# Substitutions in a nanobody against a *Myroides* heavy-metal-associated domain

The target is a heavy-metal-associated domain-containing protein from *Myroides*; the sequence used may be a single domain of it. The binding site lies mostly on β-strands, with some contribution from loops.

Target sequence: MSHDILKVSGNCEMCKSRIEKAAKSIKGVYSANWDVKAKVIHLDFDSKTTSKSNISKAIAKVGHDTELDKASKAAYDNLPSCCLYDR

Starting nanobody (VHH, 115 residues): QVQLQESGGGLVQPGGSLRLSCAASGSSLIFYFMGWYRQPPGKQREWVATITKNGNAVYADSVKGRFAISRDNAKNTVYLQMNDLKPEDTAVYYCNARRGSLTSWGQGTQVTVSS

All structures and binding effects described here are computed, and none is measured. Numbering is sequential along each chain and follows no antibody scheme. Each step is compared with the parent, the best design so far, and substitutions always refer to the binder.

In the starting model, binder F33 (CDR1) lies against target H3, D4, I5 and H42. In CDR2, T52 and V58 touch target I5, while K53 hydrogen-bonds to target H3 and forms a salt bridge with D44. R98 (CDR3) engages target N33, D35 and H42. From the framework, Y37 hydrogen-bonds to target D35 and W47 rests on A38.

## Step 1: F33R/K53N

F33R/K53N is predicted to bind more weakly and is not kept. It replaces the central aromatic ring with a flexible cation and removes the charge that pairs with target D44. The variant cannot be placed reliably on the target, and either change could be responsible.

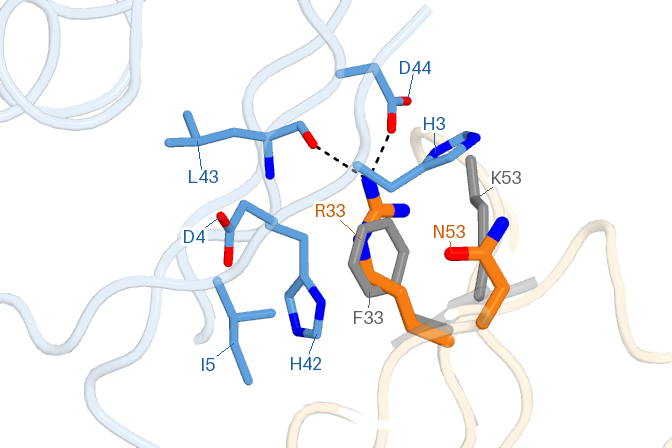
F33R/K53N beside target H3, D4, I5, H42, L43 and D44, with old side chains in gray, new ones in orange and target residues in blue. In every panel, a dashed line is a polar contact in that particular model; the text goes by what most predictions agree on, which may be fewer bonds.

## Step 2: N56S/G100P

N56S/G100P ranks lower and is discarded. In the parent, N56 (CDR2) only grazes target D4, and G100 (CDR3) grazes target S31 and N33. No dependable binding mode emerges. Proline may restrict CDR3, but such marginal contacts explain little.

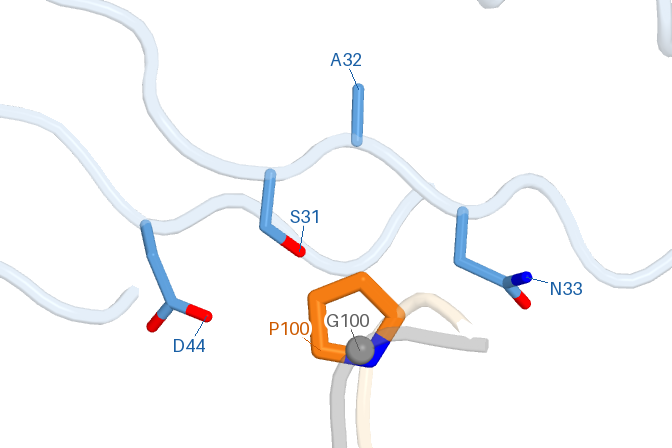
G100P overlaid on the parent's pose, with target S31, A32, N33 and D44.

## Step 3: F33Y/T52S

With F33Y/T52S, computed binding goes up sharply, and this variant becomes the parent. Y33 still lies against target I5 and H42 and adds hydrogen bonds to D44 and the L43 backbone, consistent with its new hydroxyl. S52 keeps the contact with target I5, touches H3 and hydrogen-bonds to the H3 backbone.

Elsewhere, binder W47 gains contact with target K7 and V40, and binder T50 with I5. The hydrogen bonds from K53 to target H3 and from R98 to target N33 disappear. The interface appears to settle differently, and the gain cannot be assigned to either substitution alone.

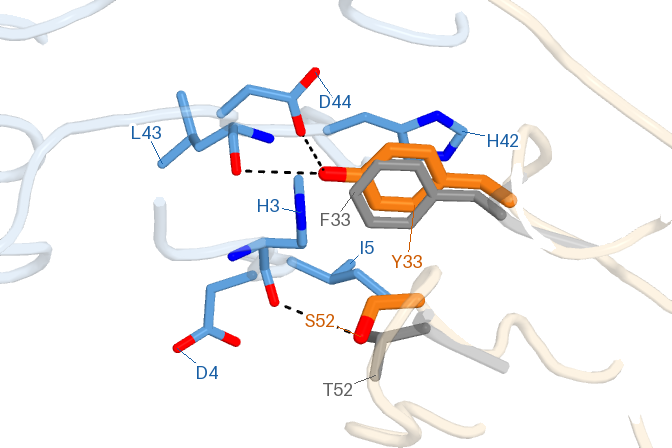
F33Y/T52S with target H3, D4, I5, H42, L43 and D44.

## Step 4: K53H

K53H is predicted to bind much more weakly and is dropped. K53 lies along target H3 and pairs with D44, whereas the histidine variant has no well-defined placement. Histidine is shorter and mostly neutral, so it probably cannot replace the salt bridge.

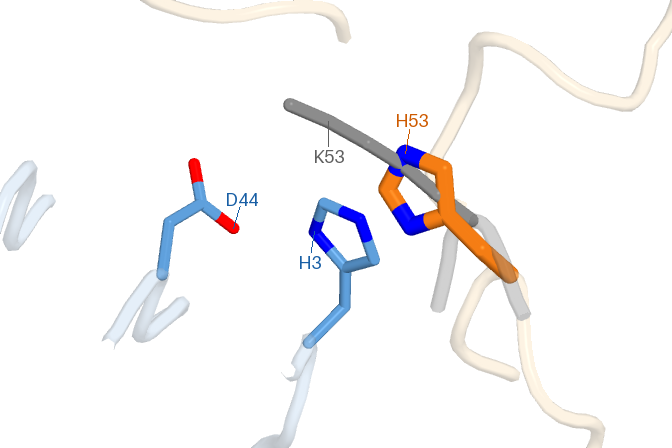
K53H with target H3 and D44.

## Step 5: I51Q/V58I

I51Q/V58I, both in CDR2, is expected to hurt, so the parent stays. Q51, like I51, hardly reaches target I5. I58 keeps the contact with I5 and extends to target K7, and binder R98 gains contact with target D35. However, binder N56 loses the hydrogen bond it makes to the target H3 backbone in this parent. That loss may contribute, but the effects of the two substitutions are not separated.

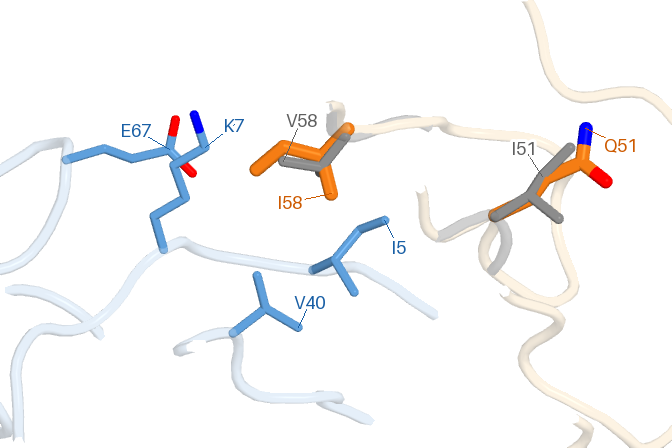
I51Q/V58I with target I5, K7, V40 and E67.

## Step 6: I51L

I51L ranks far lower and is not retained. The complex becomes uncertain, although I51 has only marginal contact with target I5. Target contacts do not explain this; the isoleucine's shape may support CDR2 from within the nanobody.

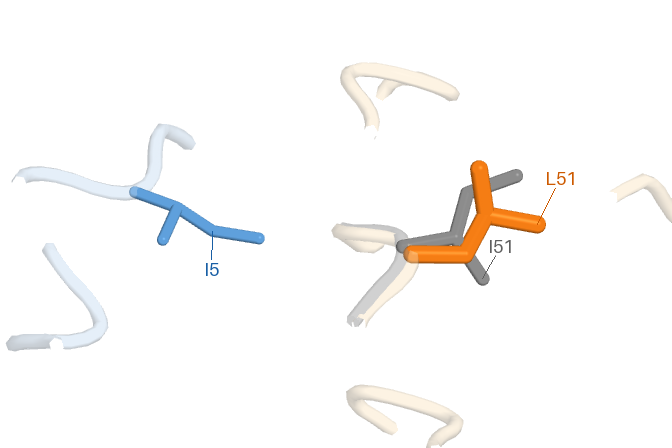
I51L with target I5.

## Step 7: Y59F

Y59F leaves computed binding essentially unchanged, and the parent keeps Y59. This CDR2 residue hydrogen-bonds to target K7 through its backbone, which phenylalanine does equally, so the hydroxyl seems dispensable. Binder K64 also moves near target K7, a like-charge pairing with no evident net cost.

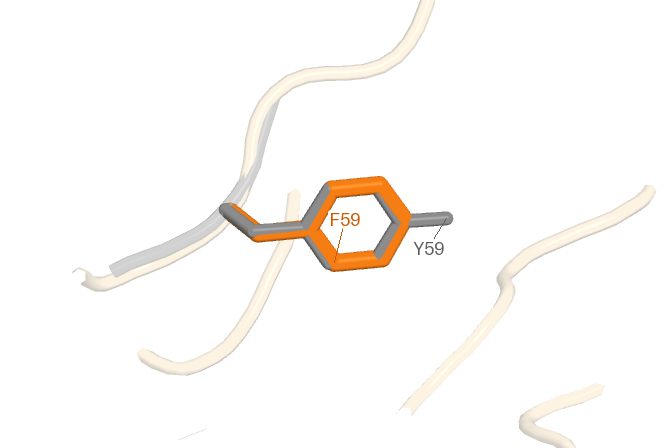
Y59F, with no target residue near enough to be drawn.

## Step 8: N54P

N54P is expected to hurt considerably and is set aside. N54 (CDR2) rests against target H3, while the proline variant finds no convincing position. Proline removes a backbone NH and limits torsion angles, which may distort the turn facing H3.

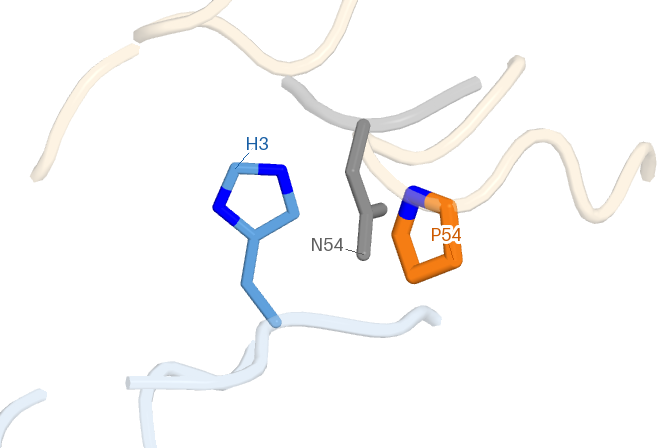
N54P with target H3.

## Step 9: Y33T

Computed binding goes down steeply with Y33T, so Y33 stays. No reliable complex is obtained. Threonine has a hydroxyl, but is probably too short to cover target I5 and H42 while reaching D44 and the L43 backbone.

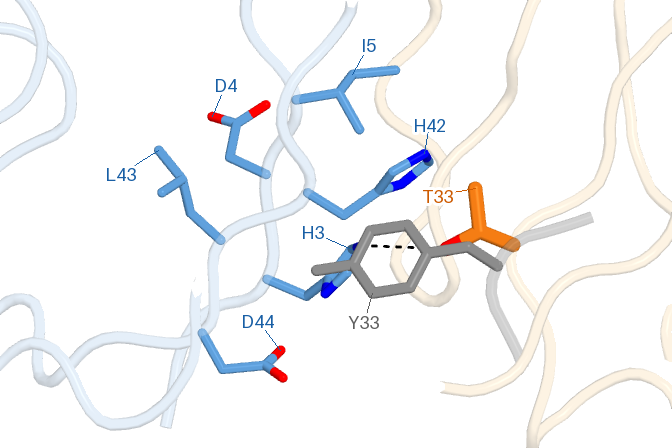
Y33T with target H3, D4, I5, H42, L43 and D44.

## Step 10: N56Y

N56Y is predicted to bind far more weakly and is not adopted. The ring lies against target D4 and I5, but the asparagine's hydrogen bond to the H3 backbone is gone. Binder S52 also loses packing against target H3, and binder K64 approaches target K7. Added bulk apparently fails to compensate for the poorer fit at H3.

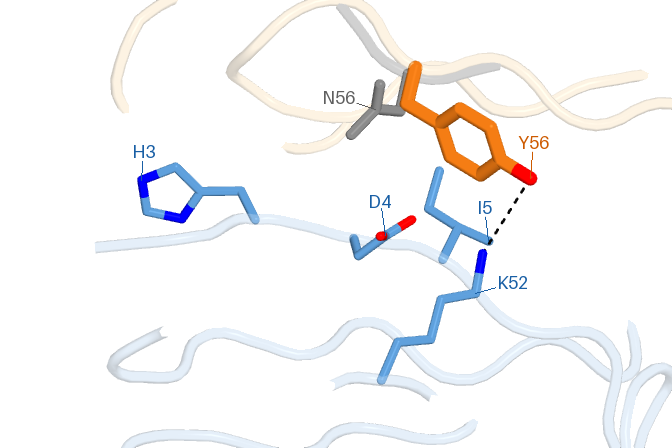
N56Y with target H3, D4, I5 and K52.

## Step 11: S52K

S52K ranks much lower, leaving the parent unchanged. S52 sits against target H3 and I5 and hydrogen-bonds to the H3 backbone. The lysine variant cannot be positioned with confidence, plausibly because this space is too tight for a long, charged side chain.

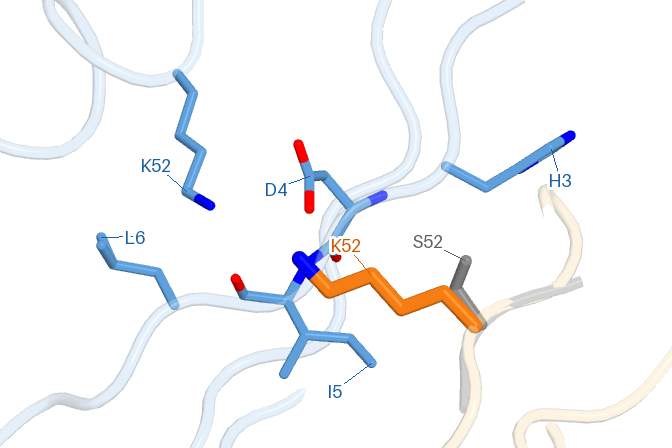
S52K overlaid on the parent's pose, with target H3, D4, I5, L6 and K52.

## Step 12: I51E

With I51E, computed binding goes down, and I51 is retained. Glutamate likewise only brushes target I5, so the contacts offer no explanation. Since leucine and the glutamine-containing variant also rank lower, a structural role specific to isoleucine is plausible.

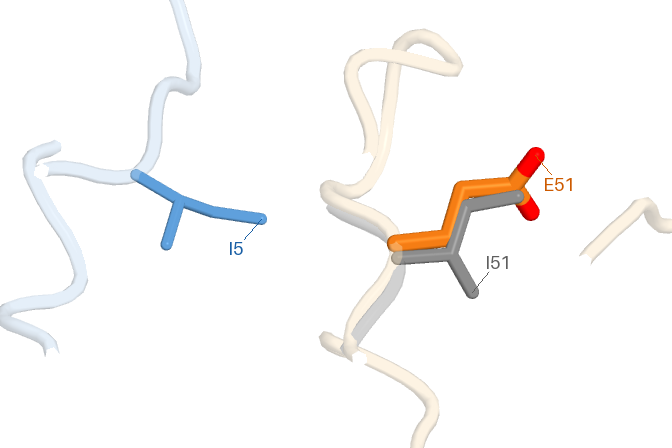
I51E with target I5.

## Step 13: Y33M/Y59G

Y33M/Y59G is expected to hurt greatly and is not carried forward. Its placement on the target is unresolved. Methionine lacks the ring and hydroxyl that Y33 presents to target I5, H42, L43 and D44. Glycine may also loosen the backbone that bonds to target K7, so both could contribute.

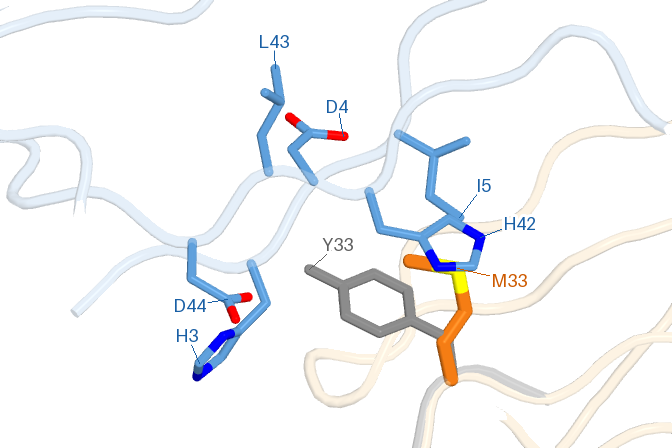
Y33M overlaid on the parent's pose, with target H3, D4, I5, H42, L43 and D44.

## Step 14: N54D

N54D is predicted to bind more tightly and becomes the parent. D54 keeps the contact with target H3 and adds a hydrogen bond to its backbone. Aspartate is nearly the same size as asparagine, and its carboxylate is a strong acceptor, so it probably adds this bond without disturbing the turn.

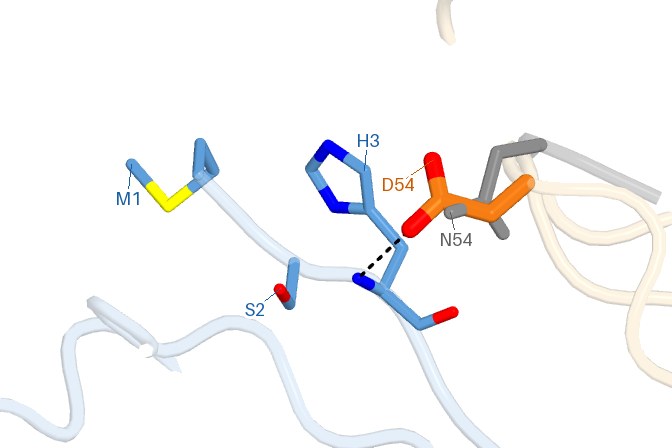
N54D with target M1, S2 and H3.

## Step 15: V58L

V58L ranks higher and is carried forward. Valine touches only target I5, whereas leucine also reaches L6, K7 and V40. This broader nonpolar contact seems to outweigh the packing lost between binder S52 and target H3. Isoleucine reaches fewer of these residues in step 5, though it is tested only alongside I51Q.

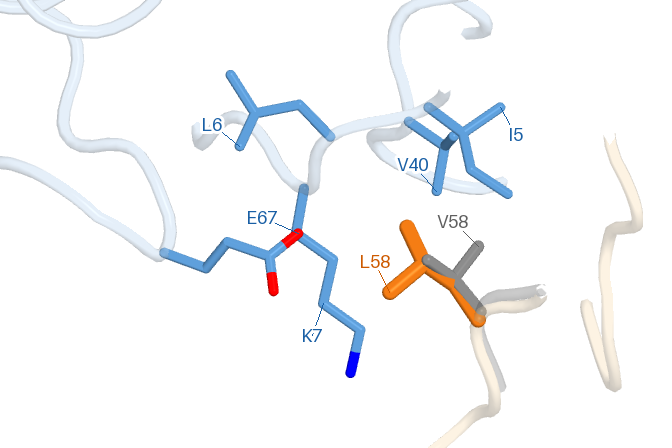
V58L with target I5, L6, K7, V40 and E67.

## Step 16: R98F

R98F is expected to help and is kept. F98 preserves the contacts with target D35 and H42 but gives up the salt bridge to D35. The contacts alone do not explain the gain. A rigid ring may fit against H42 at a lower cost in desolvation and flexibility than arginine.

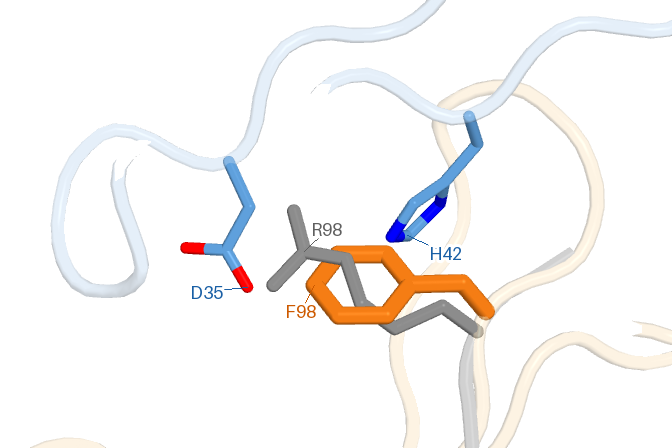
R98F with target D35 and H42.

## Final design

The best design carries F33Y/T52S/N54D/V58L/R98F. It ranks far higher than the start, and its interface is predicted with confidence.

Final sequence: QVQLQESGGGLVQPGGSLRLSCAASGSSLIFYYMGWYRQPPGKQREWVATISKDGNALYADSVKGRFAISRDNAKNTVYLQMNDLKPEDTAVYYCNAFRGSLTSWGQGTQVTVSS

In this model, binder N56 hydrogen-bonds to target D4. Framework D61 forms a salt bridge with target K7, although binder K64 is also close to that lysine.

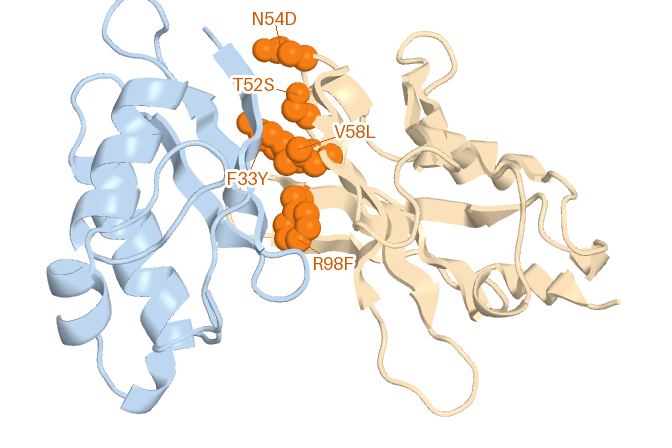
The final complex, with the target in pale blue, the binder in pale orange and side chains that differ from the start as orange spheres.

## What the predictions favor against this target

The predictions favor nonpolar contact centered on target I5, bordered by polar bonds. At binder position 33 they favor tyrosine, which covers target I5 and H42 and bonds to L43 and D44. Around target H3 they favor compact hydrogen-bonding residues at binder positions 52, 54 and 56 (serine, aspartate and asparagine), with K53 pairing with target D44.

Leucine at binder position 58 suits the patch formed by target I5, L6, K7 and V40, alongside binder W47 and T50. Phenylalanine is preferred to arginine at position 98, beside target H42, while binder Y37 keeps its hydrogen bond to target D35. Position 59 bonds through its backbone and accepts either tyrosine or phenylalanine.

The predictions disfavor non-aromatic residues at binder position 33, loss of the lysine at 53, bulky residues at 52 or 56, and proline at 54. They also favor leaving I51 unchanged, even though it scarcely meets the target.